# Fitting a minibinder to a Streptomyces carrier domain

The surface this binder covers, on a carrier domain-containing protein from Streptomyces, is one face of a helix and the loop beside it. Small and hydrophobic side chains lie among charged ones, and the loop exposes backbone for hydrogen bonding. The 65-residue minibinder lays two helices across this patch.

Target sequence: MKDSETFDAVKGFIEENVLKGQGAVESDTPLLEWGILDSLSVARLGAFIEKRYGVVMPGDAPLAEKFHSLDSVVTFVGELRVAG

Starting binder: PNEEEGGVPTEEELDAYFFLMRMIRILRRKLEEEGTLSEDERENLEWHEESMAFIRRVSRLLRAQ

Every structure and binding outcome here is computed, and none has been measured. Each candidate carries edits to the binder and is compared with its parent, the best design so far.

## Along the target's helix and loop

What happens with A16V, M21K and D40N?

Prediction: A predicted gain, making this candidate the parent. Val16 rests against target Arg44 as alanine did, Asn40 keeps the contact with target Pro62, and position 21 has no stable partner. Some packing by binder Glu12 and Met23 disappears. Valine may fill its space better, but the contacts do not single out a cause.

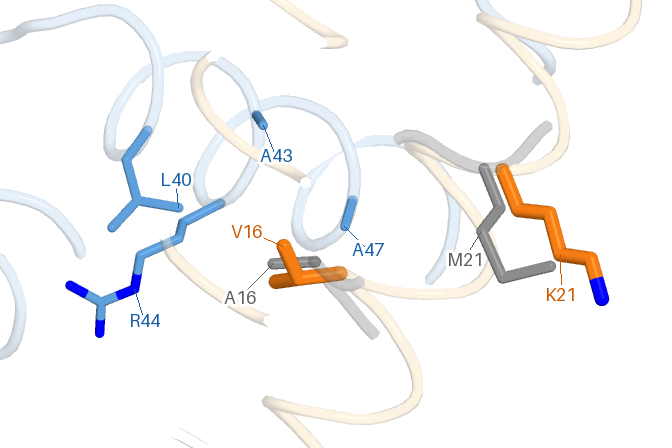
A16V and M21K are shown with target Leu40, Ala43, Arg44 and Ala47, with old side chains gray, new ones orange and target residues blue. The close-ups each come from a single predicted structure, whose polar contacts are dashed; the discussion ignores those that don't recur across predictions.

How do E32R and S51N affect binding?

Prediction: Predicted binding is improved, and both edits carry forward. Like serine, Asn51 hydrogen-bonds to target Ser39, and it now packs against that residue too, while giving up a bond to the backbone of target Leu40. Binder Glu50 also engages Ser39, and Arg32 has no lasting contact. A closer polar fit around Ser39 is a plausible explanation.

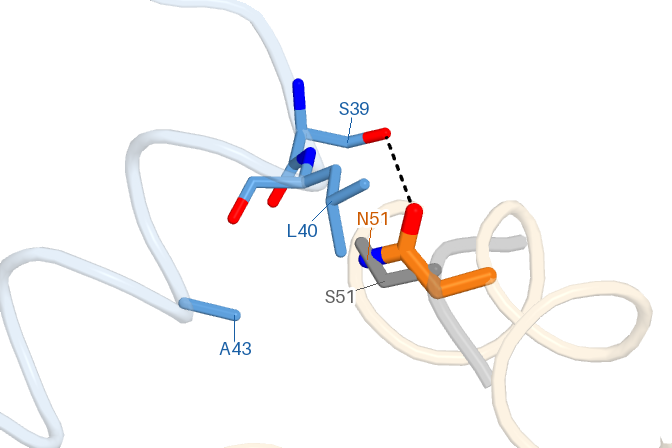
S51N is shown beside target Ser39, Leu40 and Ala43.

What follows from E11R, M23S and L27T?

Prediction: This candidate is expected to be a weaker binder. Arg11 turns a salt bridge with target Lys51 into a meeting of positive charges. Ser23 loses methionine's packing on target Met57 and Gly59, and Thr27 only grazes Gly59. Repulsion and lost packing may both contribute.

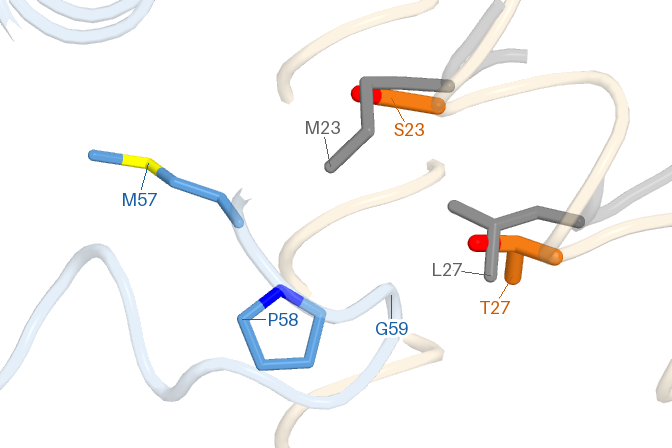
M23S and L27T are shown with target Met57, Pro58 and Gly59.

What about D15A, M23F and N40S?

Prediction: A large predicted loss. Ala15 cannot keep aspartate's salt bridge with target Lys51. Phe23 adds target Pro58 to methionine's contacts, and Ser40 stays against target Pro62. The missing charge may be responsible, or a rigid ring may suit the loop less well than flexible methionine.

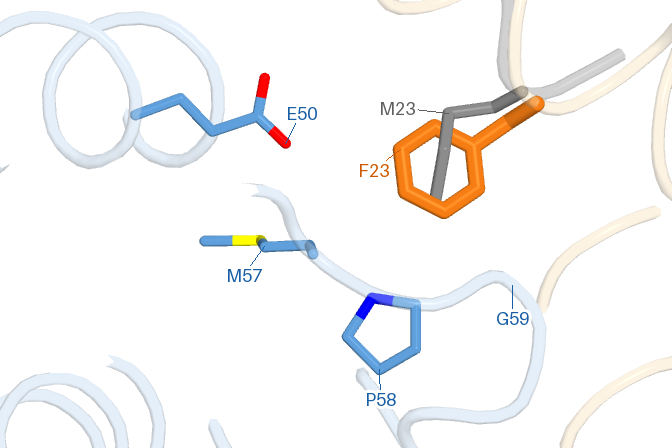
M23F is shown with target Glu50, Met57, Pro58 and Gly59.

How does the binder fare with R22Y, W47I and N51M?

Prediction: Predicted binding is sharply reduced, and the binder cannot be placed reliably. In the parent, Arg22 pairs with target Glu50, Trp47 spans target Leu32, Ser39, Val42 and Leu63, and Asn51 bonds to Ser39. The edits remove a charge, a broad ring and an amide together, so their separate costs are unknown.

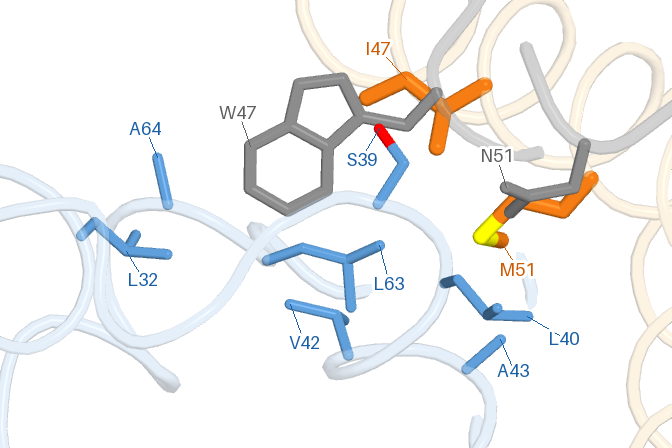
W47I and N51M are shown with target residues including Leu32, Ser39, Val42 and Leu63.

What do F19H, N44L and N51V do?

Prediction: The predicted effect is strongly negative, with no dependable bound arrangement. The parent's Phe19 covers target Ala43, Gly46, Ala47, Glu50 and Met57, a largely nonpolar bed that probably suits histidine less well. Leu44 and Val51 lack the amides that bond to the target's loop backbone and Ser39, respectively.

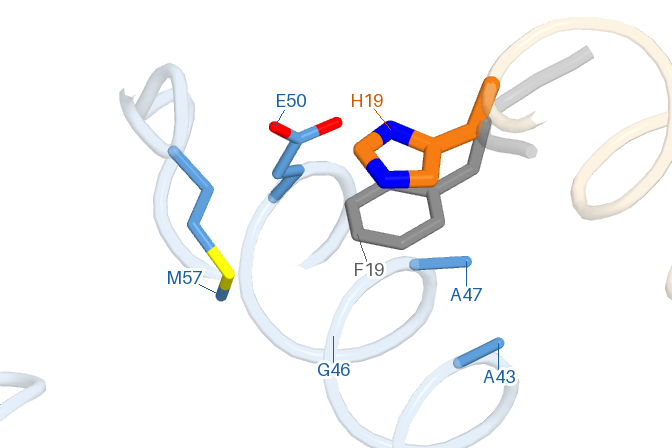
F19H, overlaid on the parent's pose, is shown with target Ala43, Gly46, Ala47, Glu50 and Met57.

## The binder's periphery and contact face

What is the effect of G6E, V8E, F18R and A64R?

Prediction: A much weaker binder is expected. None of these loop and helix positions holds a stable target contact, before or after. Even so, binder Trp47 leaves target Leu32, and binder Glu50 leaves target Ser39. The new charges may disturb the binder's own structure, but direct contacts offer no explanation.

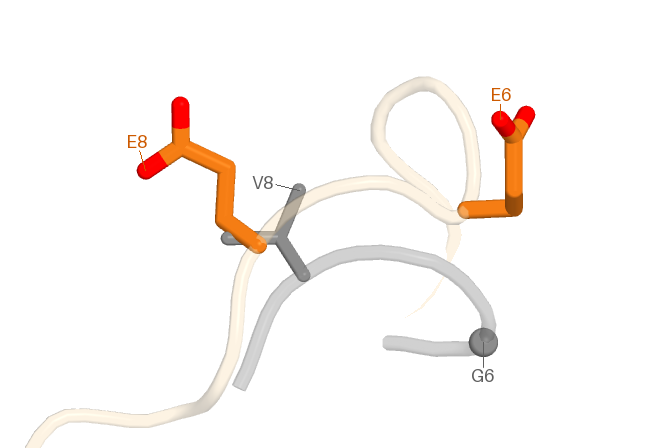
G6E and V8E are shown, with no target residue near enough to draw.

Where do E39P and W47L lead?

Prediction: To a predicted loss. Leu47 only brushes target Ser39 and Leu63, where tryptophan packed broadly, and binder Leu20 and Glu50 lose contacts too. Pro39 has no steady partner, but proline restricts the backbone and could alter the second helix. Either edit might be responsible.

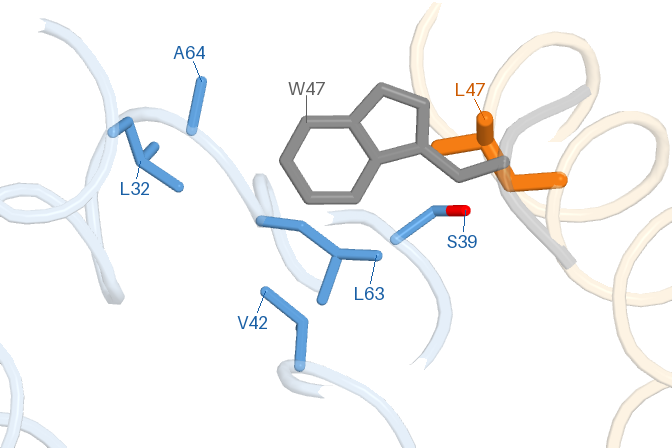
W47L is shown with target Leu32, Ser39, Val42, Leu63 and Ala64.

What comes of E12N, R22E and M23R?

Prediction: Predicted binding falls steeply, and the binder's placement becomes uncertain. The parent has salt bridges from Glu12 to target Arg44 and from Arg22 to target Glu50. The edits neutralize one binder charge, reverse the other, and put a charge where Met23 packed against the target loop. Each could plausibly hurt.

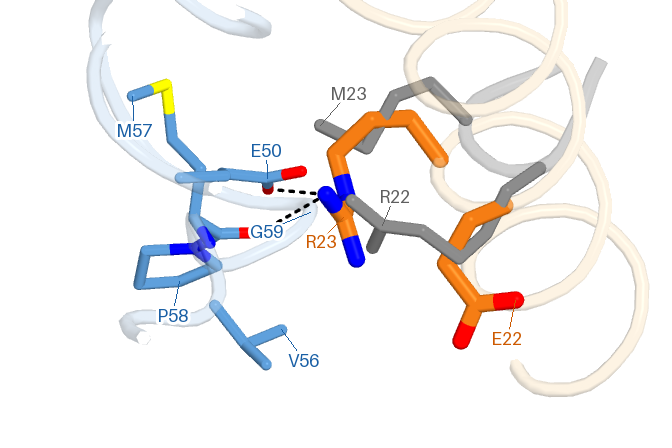
M23R and R22E are shown with target Glu50 and Val56 through Gly59.

## Around target Ser39 and the loop backbone

How do N2P, V16A and N51T compare with the parent?

Prediction: They bring a large predicted loss. Thr51 still bonds to target Ser39 but lacks asparagine's bond to its backbone, and binder Glu50 loses its hydrogen bond there. Ala16 touches target Ala43 and Arg44, while Pro2 has no stable contact. A thinner polar network may matter, as may the smaller side chain at position 16.

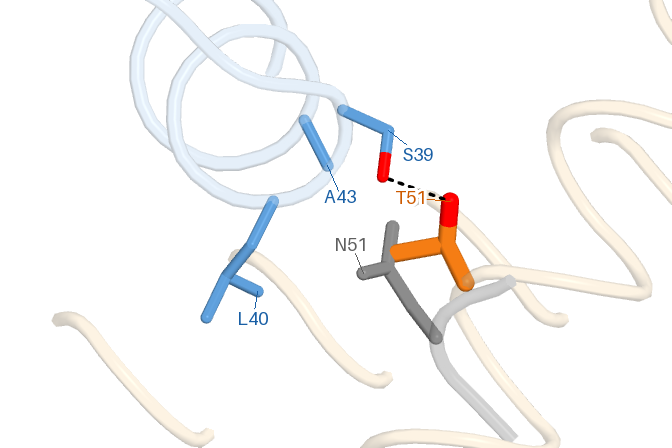
N51T is shown beside target Ser39, Leu40 and Ala43.

What if the edits are E12R and N51G?

Prediction: This candidate is expected to bind far more weakly. Arg12 exchanges the salt bridge with target Arg44 for a hydrogen bond to target Asn17. Gly51 bonds to target Ser39 through its own backbone but has no side chain to pack. Glycine may also loosen the helix.

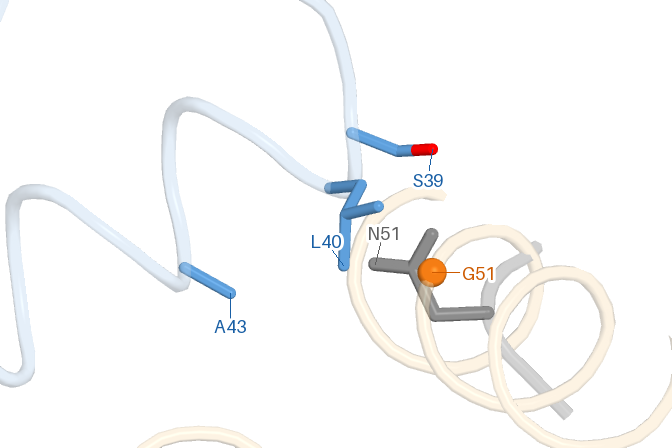
N51G is shown with target Ser39, Leu40 and Ala43.

What results from E11S, N44S and F54A?

Prediction: Predicted binding is greatly reduced. Ser11 loses the salt bridge with target Lys51, and Ala54 no longer reaches target Leu40. Ser44 keeps the bond to the backbone of target Ala61, but loses both the bond to target Gly59 and the packing on target Leu63. These side chains appear too short for their partners.

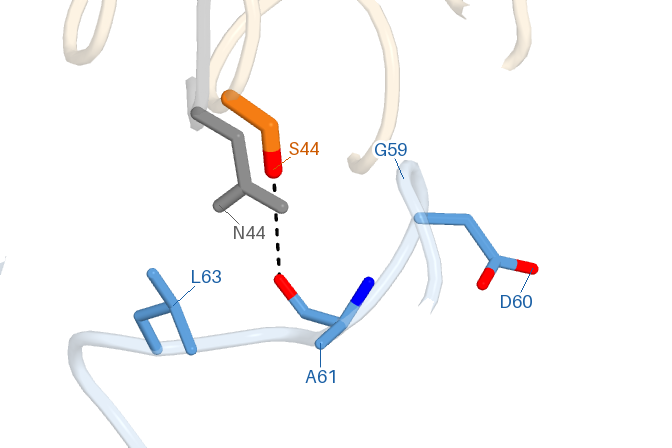
N44S is shown with target Gly59, Asp60, Ala61 and Leu63.

## The nonpolar face around target Ala43

What do E5P, V16T and M52R change?

Prediction: Predicted binding is essentially unchanged, and the parent stays. Thr16, similar to valine in shape, keeps the contact with target Arg44 and also touches target Ala43. Positions 5 and 52 have no lasting contact in either design, which may explain their tolerance.

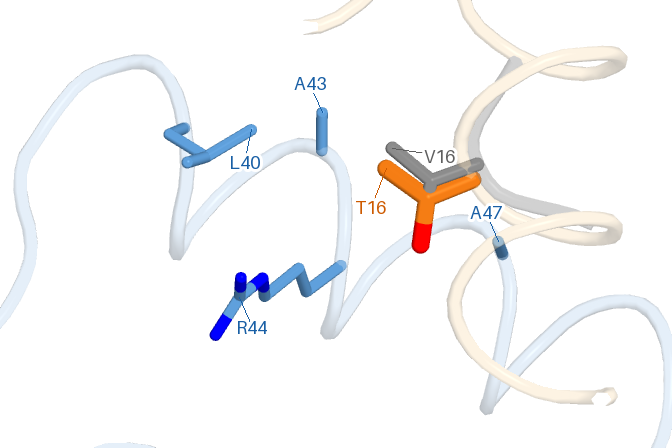
V16T is shown with target Leu40, Ala43, Arg44 and Ala47.

How does pairing F19W with W47L turn out?

Prediction: As a large predicted loss. Trp19 keeps phenylalanine's partners and adds a hydrogen bond to target Glu50. Leu47, however, scarcely reaches target Ser39, and binder Glu50 lets go of that serine. The bulkier ring at position 19 may shift how the second helix sits.

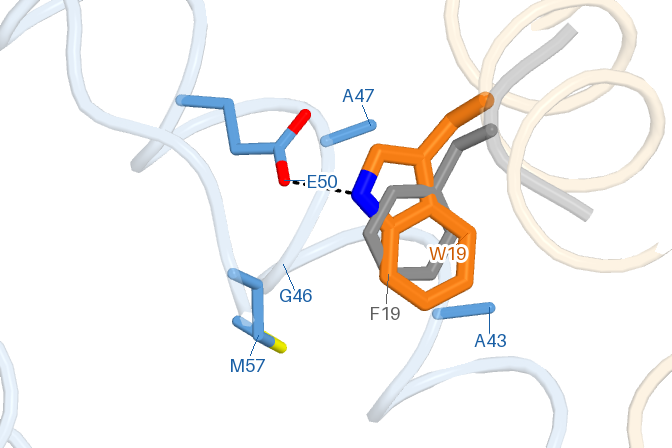
F19W is shown with target Ala43, Gly46, Ala47, Glu50 and Met57.

What happens with L20I and F54H?

Prediction: The predicted effect is strongly negative. Ile20 meets target Ala43 as leucine did, but His54 makes only glancing contact with target Leu40, and binder Trp47 and Glu50 lose contacts. Polar histidine is probably a poorer partner for leucine than phenylalanine is, though isoleucine's branching could also matter.

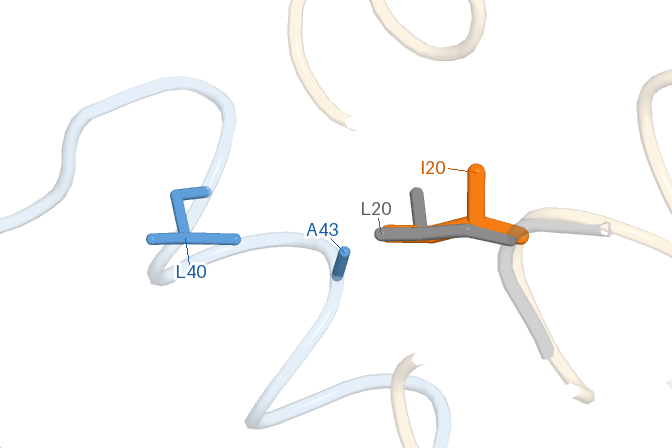
L20I is shown beside target Leu40 and Ala43.

What follows from N2P, W47L, A53G and S59D?

Prediction: This candidate is expected to be a stronger binder and becomes the parent. Leu47 packs against target Ser39 and Val42, without tryptophan's reach to target Leu32 and Leu63. The other edited positions make no stable contacts. Leucine sits more snugly than in the earlier W47L candidates, suggesting that its fit depends on accompanying edits, but the contacts do not explain the gain.

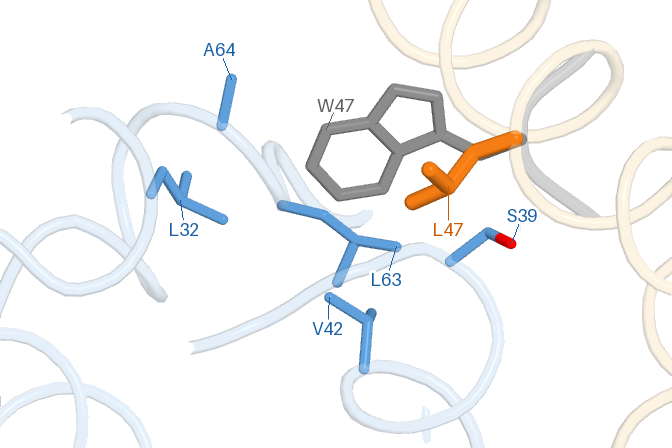
W47L is shown with target Leu32, Ser39, Val42, Leu63 and Ala64.

How does the binder respond to E3T, L20E and H48R?

Prediction: Predicted binding is reduced. Glu20 still touches target Ala43, but sets a charge beside a nonpolar surface, which is probably costly. Arg48 skims target Ser39 and Ala43, whereas histidine skimmed target Leu63. Position 3 remains without a steady partner.

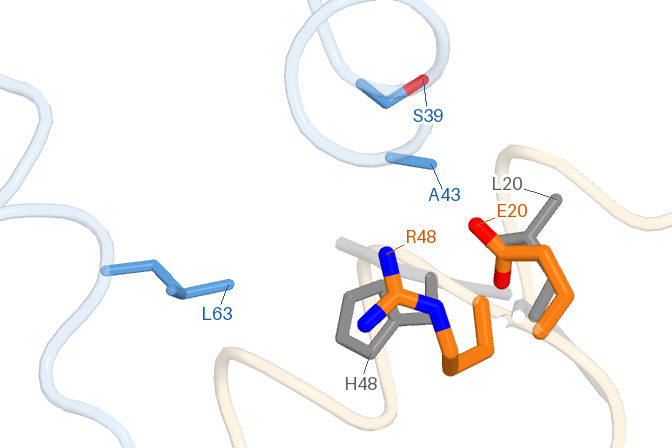
L20E and H48R are shown with target Ser39, Ala43 and Leu63.

What do V16L and F54H do together?

Prediction: A much weaker binder is expected. Leu16 keeps valine's contacts with target Ala43 and Arg44, while His54 again hardly meets target Leu40. Binder Leu20, Leu47 and Glu50 each lose packing. Both F54H candidates fare badly, which casts suspicion on histidine, although it is never tried alone.

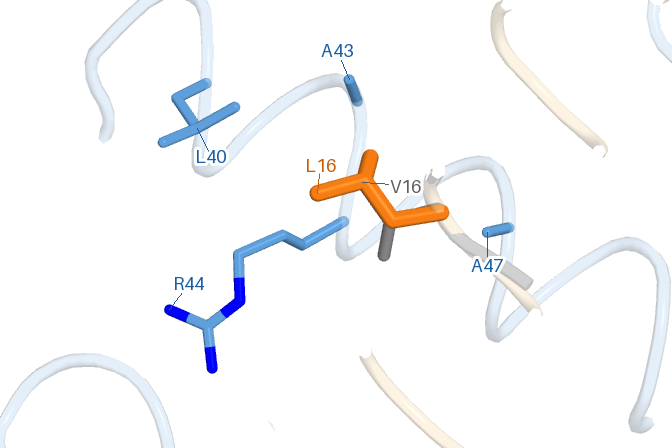
V16L is shown with target Leu40, Ala43, Arg44 and Ala47.

## The whole interface

The best design carries N2P, A16V, M21K, E32R, D40N, W47L, S51N, A53G and S59D. Its predicted binding is greatly improved over the start, and its interface is modelled with confidence.

Final binder: PPEEEGGVPTEEELDVYFFLKRMIRILRRKLREEGTLSENERENLELHEENMGFIRRVDRLLRAQ

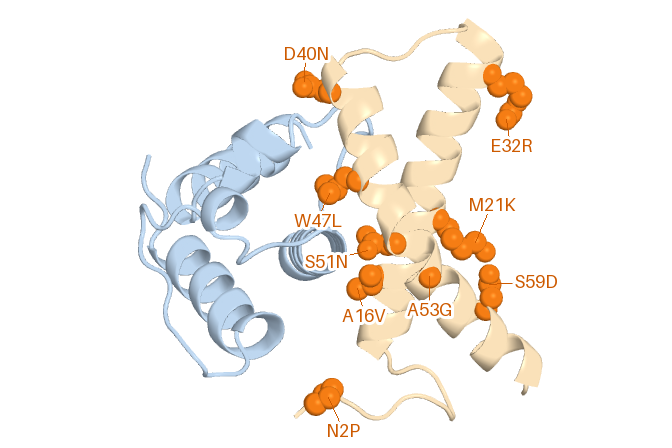
The final complex is shown with the target pale blue, the binder pale orange and side chains that differ from the start as orange spheres.

Because the edits come in groups, the preferences of single positions are inferences. On the binder's first helix, the predictions favor Phe19 over the small residues around target Gly46, a compact valine or threonine at 16, and leucine at 20 against target Ala43. Aliphatic Met23 and Leu27 cover target Gly59. Complementary charges frame this packing: binder Glu11 and Asp15 face target Lys51, binder Glu12 faces target Arg44, and binder Arg22 faces target Glu50.

On the second helix, they favor Asn44 for bonding to the target's loop backbone, Asn51 for bonding to target Ser39, and Phe54 against target Leu40. Position 47 takes a well-seated hydrophobic side chain, either tryptophan or, in a suitable background, leucine. The predictions disfavor removing or reversing the paired charges, replacing those two asparagines, and putting polar groups on the nonpolar contacts at 19, 20, 23 and 54. Even away from the interface, adding several charges at once can bring a large predicted loss.